Biochemist: The target is NACHT, LRR and PYD domains-containing protein 1b allele 4-like, from Polypterus senegalus.

Target sequence: MPHCSLSDCGLTSGCSSSLSSVLSSPHSQLTELILSINKLGDSGARQLHEGLRTPNCKLKTLWLQFNEVSESEKKNLRSLQEELNRTGRQVIISTEED

Starting antibody Fv: VH: QVQLQQSGAELVKPGASVKLSCTPSGFPGRAYILQWVKQRPEQGLEWIGRILPAKDKIKYDPKFQGKATITADTSSNTAYLQLSSLTSEDTAVYYCASIYFRSPAEFFIQYWGQGTTVTVSS VL: DIEMTQSPSSLGVSVGEKVTMSCKSSQNLYDSEIQKNRLAWYQQKPGQSPKLLIYWGSNRYSGVPDRFTGTGSGTDFTLTISSVKAEDLAVYYCQQNLNGLYTFGAGTKLELK

Predicted structure:
């Protein structure tokens, strides 16, 4: 399975548009993306949210723990996960730190 | 292969302090939380606390507030447990353990070090 | 604080017997946000470090034989060994992790008769 780990790489929301573009690309084979322990923030989370929504996205697991994401935005991501699963995508978006 | 290498056995006197170390290796990145667990002779496991070294985020069981100090040094990739004001009740094996987030068993301890025996003896 | 109560404290068995041990929590361990029970079982053989057996109440960890089964929900959990082997001589600990604080039960010691 194609997977990528960028945990603890100092990533900020500035990287999120590039990551979102990879997720939306029809040529990407990425099924697991590990972004734990970065600094993406709510802005970065929202950009990944949009990439995940695209029909071309093949991602099955996204790890976002410890990224300075607010509880409000974590709830938005949980709602996205539920929505995508109802459409048959079987996606896990992990944001829980405890 | 993931390993948690712990420092060697300690023989110490009551009232002293001791500092134990744990050096993880074999993780594909730093997406882990290190835990410290105490086990007194012939007794059960007691969770002391945890540290996320990359963010220096620490949490303690309230019973160990003031007894234990957990730190990490990113330059040496080593976590430490310091125990202060030692008494005979601190005689135990101390385990370094870890949670690795890239696992279906996330939030549960998946890897354990060999343990460090601390003996407090006058 | 969440208290974890294991029973019995020790249990004598013969090879091939079915074994059941109990773990009870003072609070409901079902986490509705993730829809899972925050309960694990660990095995500690004599002279060894503990090892994870069961996570999320019922999931076997990698390499754990299928004779080990975790069941239960909420406050009441059971570990079952369907046919005990000599290598199963150990102390078994349950553990909760609700709210990022960890509590182990006192353990159930499995002894051969």
């Amino acid at each position: 399975m194609p997977h990528c780990s960028l945990s603890d790489c100092g990533l900020t929301s500035g990287c999120s548009s590039s990551l979102s573009s990879v997720l939306s690309s029809p040529h990407s084979q990425l099924t697991e993306l590990i972004l734990s322990i970065n600094k993406l923030g709510d802005s970065g989370a929202r950009q990944l949210h949009e990439g995940l929504r695209t029909p071309n996205c093949k991602l099955k697991t996204l790890w976002l723990q410890f990224n300075e994401v607010s509880e409000s935005e974590k709830k938005n991501l949980r709602s996205l996960q539920e929505e995508l699963n109802r459409t048959g995508r079987q996606v896990i978006i992990s944001t829980e730190e405890d | 292969q993931v390993q948690l290498q712990q420092s060697g056995a300690e023989l110490v006197k009551p009232g002293a302090s001791v500092k134990l170390s744990c050096t993880p290796s074999g993780f594909p990145g730093r997406a882990y939380i290190l835990q410290w667990v105490k086990q007194r002779p012939e007794q059960g496991l007691e969770w002391i606390g945890r540290i996320l070294p990359a963010k220096d985020k620490i949490k303690y069981d309230p019973k160990f507030q003031g007894k234990a100090t957990i730190t990490a040094d990113t330059s040496s990739n080593t976590a430490y447990l310091q125990l202060s004001s030692l008494t005979s009740e601190d005689t135990a094996v101390y385990y370094c353990a870890s949670i690795y987030f890239r696992s279906p068993a996330e939030f549960f301890i998946q890897y354990w070090g060999q343990g460090t025996t601390v003996t407090v003896s006058s | 604080d969440i208290e974890m109560t294991q029973s019995p404290s020790s249990l004598g068995v013969s090879v091939g017997e079915k074994v059941t041990m109990s773990c009870k929590s003072s609070q409901n361990l079902y986490d509705s946000e993730i829809q899972k029970n925050r309960l694990a079982w660990y095995q500690q053989k004599p002279g060894q470090s503990p090892k994870l057996l069961i996570y999320w109440g019922s999931n076997r960890y990698s390499g754990v034989p299928d004779r080990f089964t975790g069941t239960g929900s909420g406050t009441d959990f059971t570990l079952t060994i369907s046919s005990v082997k000599a290598e199963d001589l150990a102390v078994y600990y349950c553990q909760q992790n609700l709210n990022g604080l960890y509590t182990f039960g006192a353990g159930t010691k499995l002894e051969l008769k």

Structural biologist: All the structures and effects on binding here come from computation rather than experiment.

Biochemist: Numbering each chain sequentially, with H: for heavy, L: for light and no prefix for the target, what do H:R30V, H:F101V and H:F107R do together?

Structural biologist: Predicted binding is about the same, so the starting design stays. In CDR-H1, H:R30 only grazes D8 and I37, while the valine makes a backbone hydrogen bond to D8. In CDR-H3, position H:101 switches from F66 to I37, and H:107 trades contact with D98 for hydrogen bonds to S94 and the E96 backbone. Gains and losses may cancel.

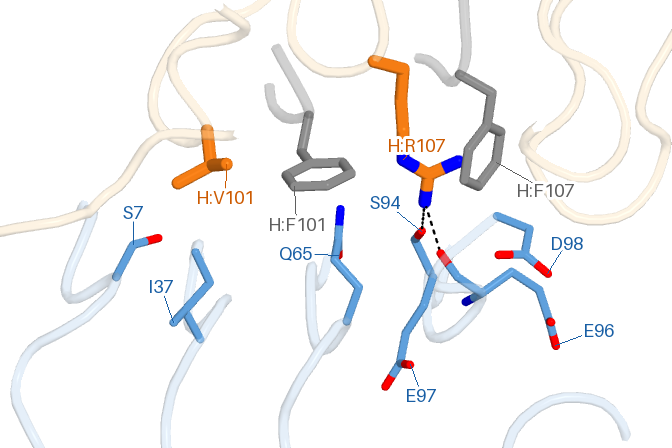
H:F107R and H:F101V, with old side chains gray, new ones orange and target residues, including I37, S94, E96 and D98, blue. In every panel, a dashed line is a polar contact in that particular model; only those that persist from model to model count as bonds in the text.

Biochemist: What about H:L52Y with L:N99L?

Structural biologist: That variant comes out behind the starting design in the prediction. H:L52 in CDR-H2 rests against the hydrophobic pair I37 and F66, while L:N99 in CDR-L3 just brushes D98. Tyrosine may be too bulky for the leucine's place, but the variant cannot be positioned reliably, and either mutation could be responsible.

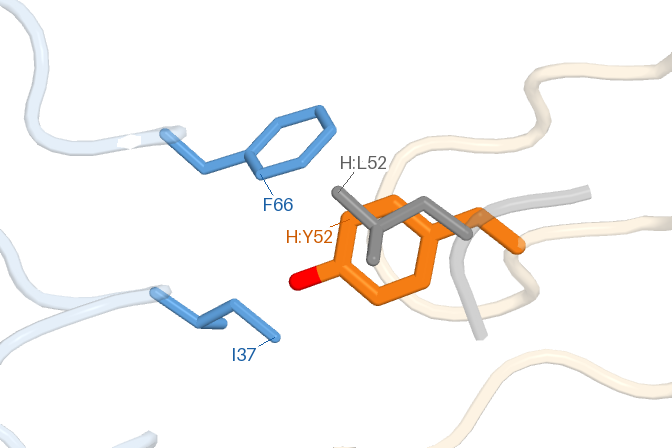
H:L52Y beside target residues I37 and F66.

Biochemist: And H:A31L with H:L52F?

Structural biologist: Predicted binding is weaker than at the start. H:A31 in CDR-H1 lightly touches S7 and I37, so both mutations enlarge side chains near I37. Crowding is plausible, although the new contacts are too uncertain to confirm it.

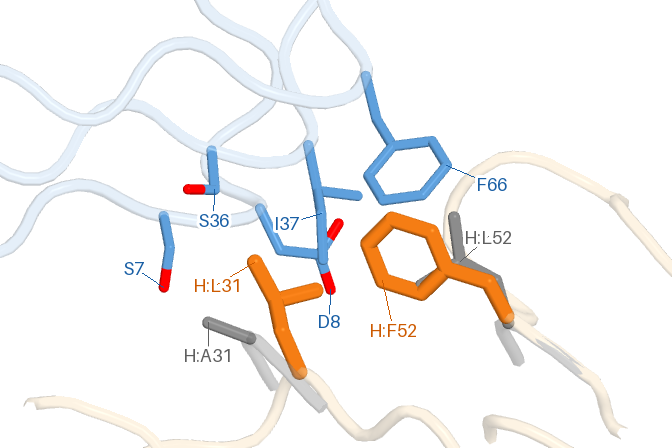
H:A31L and H:L52F laid onto the earlier design's pose, near S7, I37 and F66.

Biochemist: How does L:G100T fare alone?

Structural biologist: It is predicted to impair binding. This CDR-L3 glycine barely reaches D98, and the threonine variant has no dependable placement. The loop may need glycine's small size or backbone freedom; the contacts alone don't explain the loss.

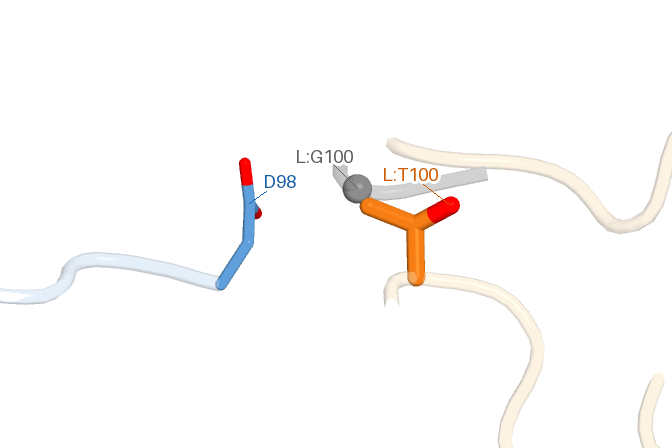
L:G100T near target residue D98.

Biochemist: What happens with H:R50N?

Structural biologist: The modelled interaction is essentially unchanged, and the mutation is not kept. H:R50 in CDR-H2 forms a salt bridge with D98 and a hydrogen bond to the E97 backbone. The shorter asparagine makes no steady contact, and H:L52 loses touch with I37. Perhaps polar bonds at the target's chain end gain little over bonds to water.

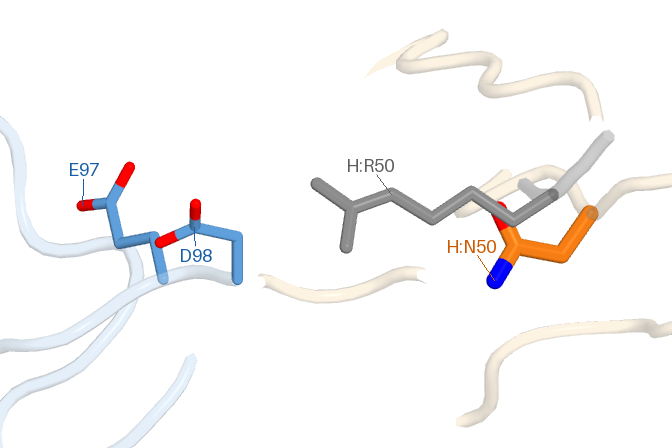
H:R50N with target residues E97 and D98.

Biochemist: And H:K55D?

Structural biologist: This mutation is predicted to diminish binding relative to the start. H:K55 in CDR-H2 lies along I37 and F66, hydrogen bonds to the N38 backbone and pairs with E68. The variant's arrangement is uncertain, but aspartate lacks lysine's long hydrocarbon stretch and could repel E68.

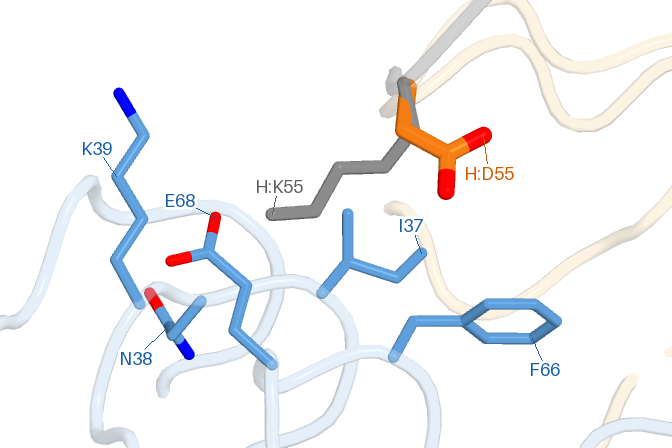
H:K55D laid onto the earlier design's pose, with I37, N38, F66 and E68.

Biochemist: What comes of combining H:L52N, H:F101Y and L:E33N?

Structural biologist: The modelled interaction gets weaker. Originally H:L52 and H:F101 both contact F66, and L:E33 in CDR-L1 forms a salt bridge with R78, though it sits near the like-charged E96. Added polarity around F66 or loss of that bridge could hurt, but no trustworthy pose emerges to tell which.

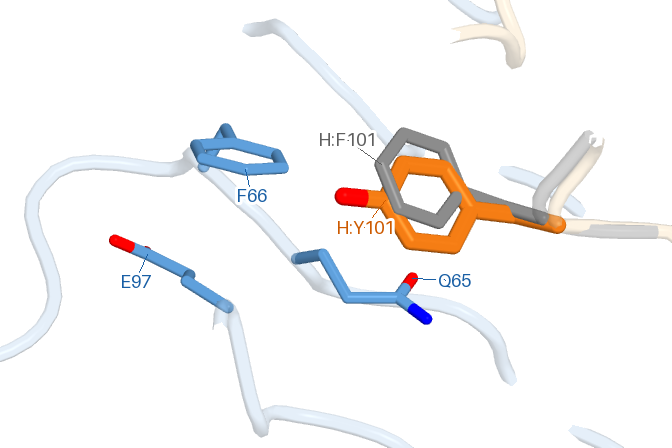
H:F101Y laid onto the earlier design's pose, near Q65, F66 and E97.

Biochemist: How about H:L52H, H:K59N and H:F101I?

Structural biologist: Predicted binding is weaker, so the starting design remains the best design so far. The mutations alter side chains touching F66 and remove the charge that H:K59, in CDR-H2, offers D98. The new geometry is unresolved. Replacing H:L52 has repeatedly accompanied a loss, which suggests leucine fits well, but other mutations always came with it.

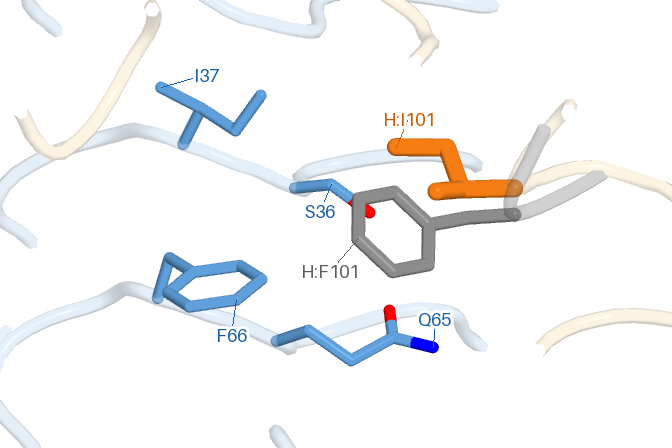
H:F101I laid onto the earlier design's pose, among S36, I37, Q65 and F66.

Biochemist: What do H:E106S and L:Q35R do?

Structural biologist: Together they are predicted to improve binding, giving a new best design so far. H:E106 in CDR-H3 touched W63 and hydrogen bonded to Q65; serine merely grazes the target's I34. In CDR-L1, L:Q35 had no stable partner, whereas arginine hydrogen bonds to N85 and Q90 and leans on I92. L:K36 also gains contact with W63. Arginine's reach may help, as may removing negative charge near an acidic target surface.

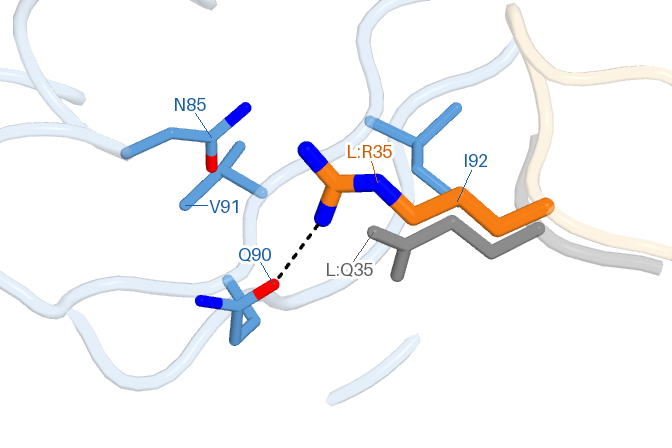
L:Q35R near N85, Q90 and I92, with the old binder laid onto the new pose.

Biochemist: On that background, what does H:F107L do?

Structural biologist: Predicted binding is stronger, and the leucine is carried forward. The phenylalanine had come to lie against W63 and Q65; leucine instead lies along E96, E97 and D98, and the binder shifts. H:R30 forms a salt bridge with D8, H:R102 forms one with E32, and H:A54 meets I37. Backbone hydrogen bonds from H:R30 and H:A31 to D8 disappear, as does the contact of H:A31 with S7. The smaller side chain may help by letting the whole interface resettle.

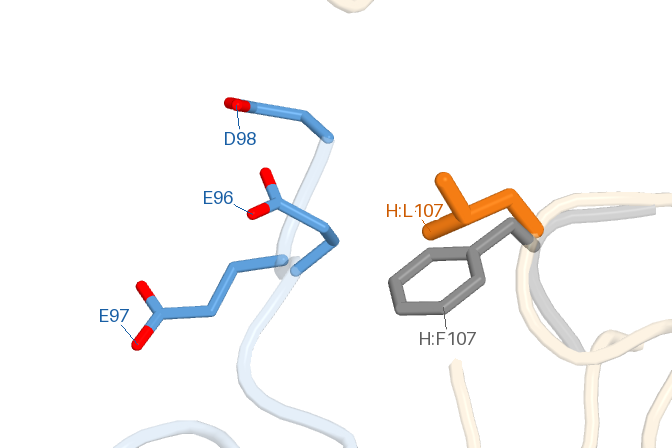
H:F107L beside E96, E97 and D98, with the old binder laid onto the new pose.

Biochemist: What about L:E33Y?

Structural biologist: In the prediction it comes out behind the best design so far. Glutamate formed salt bridges with K75 and R78 on a target helix. Tyrosine contacts R78, Q81 and I93, hydrogen bonding to Q81 and the I93 backbone. Elsewhere H:K57 gains F66 and E97, but H:R102 loses E32 and W63, and H:L107 loses E97. The new contacts apparently cannot make up for the lost charge pairing and packing.

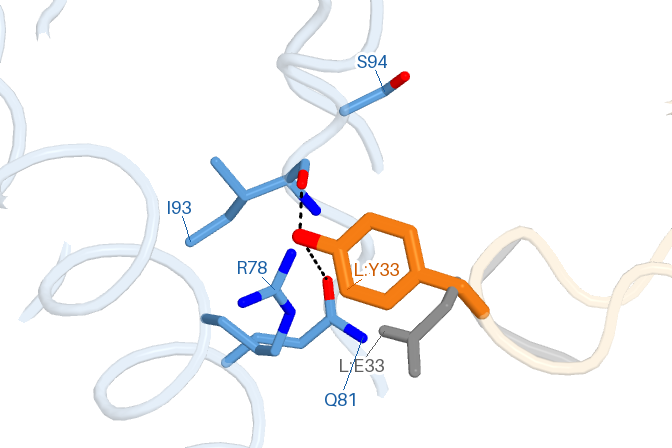
L:E33Y near R78, Q81 and I93, with the old binder laid onto the new pose.

Biochemist: And H:R102H with L:I34L?

Structural biologist: The modelled interaction gets much stronger, and both are kept. In CDR-H3, histidine gives up arginine's salt bridge with E32 but stays against the target's I34 and W63, adding packing and a hydrogen bond at S36. In CDR-L1, L:L34 keeps the isoleucine's contact with E96 and drops R78. H:F101 gains a backbone hydrogen bond to Q65 and H:K57 a salt bridge with E97, while H:L107 loses E97 and L:E33 its backbone bond to R78. A compact polar ring plausibly suits this partly hydrophobic patch, though neither mutation is tested alone.

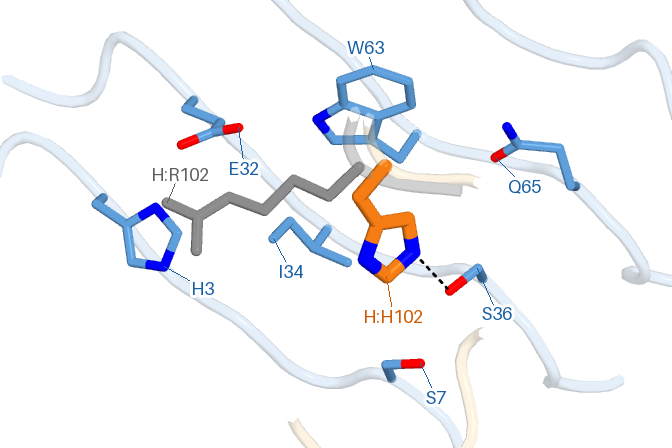
H:R102H among target residues including E32, I34, S36 and W63.

Biochemist: How do H:F101Y and L:E33Y fare together?

Structural biologist: Predicted binding is far weaker than for the best design so far. H:Y101 still touches Q65 and F66 and bonds to the E97 backbone, but gives up I37 and the backbone hydrogen bond to Q65. L:Y33 replaces the R78 salt bridge with hydrogen bonds to R78 and the backbone of K74 and K75. H:L107 regains E97, yet packing is lost between H:I33 and F66 and between H:H102 and S36. The hydroxyl at H:101 may draw the ring off the hydrophobic patch, compounding the lost charge pair.

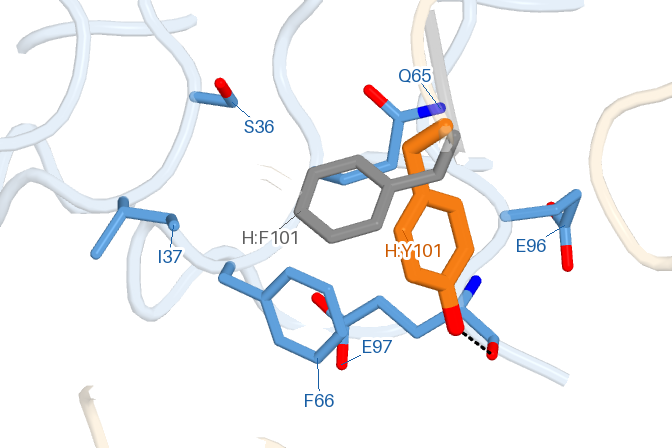
H:F101Y with target residues including I37, Q65, F66 and E97.

Biochemist: What happens with H:K55L, H:F101L and L:R35Y?

Structural biologist: They are predicted to boost binding, and this variant becomes the best design so far. H:L55 gives up lysine's bonds to N38 and E68 but covers F66 as well as I37. H:L101 retains I37, F66 and the backbone hydrogen bond to Q65. L:R35 had by now paired with E82, which tyrosine hardly reaches. The salt bridge from H:K57 to E97 and the packing of H:H102 against S36 also go. A better hydrophobic fit around I37 and F66 may outweigh these losses, but no single mutation can take the credit.

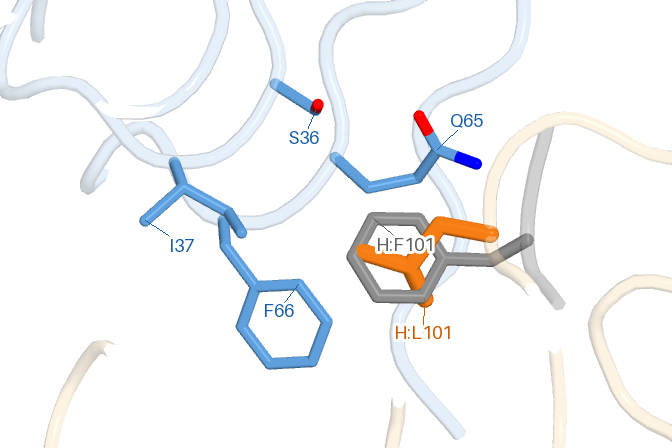
H:F101L beside S36, I37, Q65 and F66.

Biochemist: And H:L101K?

Structural biologist: Predicted binding is weaker, so leucine stays. Lysine keeps F66 and the backbone hydrogen bond to Q65, but leaves I37 and bonds to the E97 backbone. H:I33 and H:K57 both lose F66. As with tyrosine here, a polar tip seems to reach for E97 at the expense of hydrophobic packing.

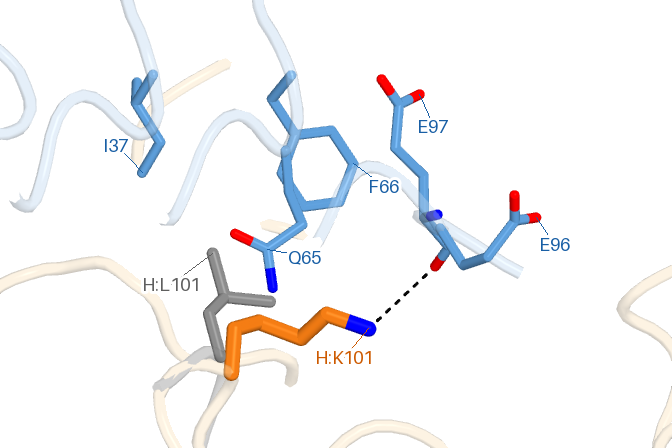
H:L101K near target residues including I37, Q65, F66 and E97.

Biochemist: Which design is best overall?

Structural biologist: The one carrying H:K55L, H:F101L, H:R102H, H:E106S, H:F107L, L:I34L and L:Q35Y relative to the start. Its predicted binding is far stronger, and its interface is modelled with confidence.

Final sequence: VH: QVQLQQSGAELVKPGASVKLSCTPSGFPGRAYILQWVKQRPEQGLEWIGRILPALDKIKYDPKFQGKATITADTSSNTAYLQLSSLTSEDTAVYYCASIYLHSPASLFIQYWGQGTTVTVSS VL: DIEMTQSPSSLGVSVGEKVTMSCKSSQNLYDSELYKNRLAWYQQKPGQSPKLLIYWGSNRYSGVPDRFTGTGSGTDFTLTISSVKAEDLAVYYCQQNLNGLYTFGAGTKLELK

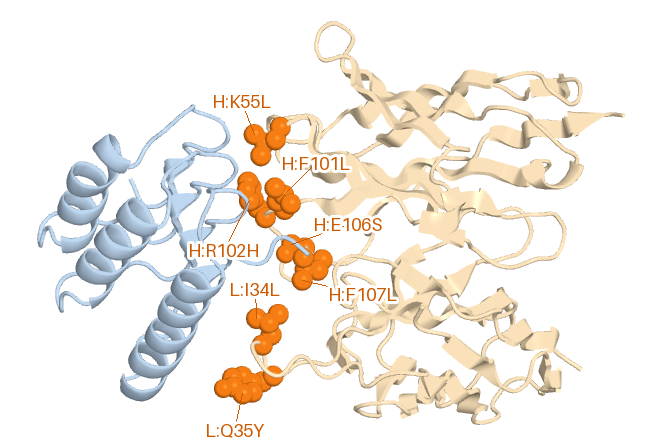
The whole final complex, with the target pale blue, the binder pale orange and side chains that differ from the start as orange spheres.

Biochemist: So what does this target want from a binder?

Structural biologist: The predictions favor aliphatic cover over I37 and F66, with leucines at H:52, H:55 and H:101, supported by H:I33 and H:A54. They also favor histidine at H:102 against I34, S36 and W63, leucines at H:107 and L:34 near E96, and glutamate at L:33 opposite R78. Of the retained mutations, only H:F107L shows its predicted benefit in isolation. Basic side chains meet the target's acids, H:R30 at D8 and H:R50 and H:K59 at D98, although H:R50 appears dispensable.

The predictions argue against aspartate at H:55, lysine at H:101, tyrosine at L:33 and threonine at L:100. Less directly, they disfavor tyrosine at H:101 and aromatic or polar replacements at H:52. Extra hydrogen bonds appear to be a poor trade when they cost the packing around I37 and F66 or the charge pair with R78.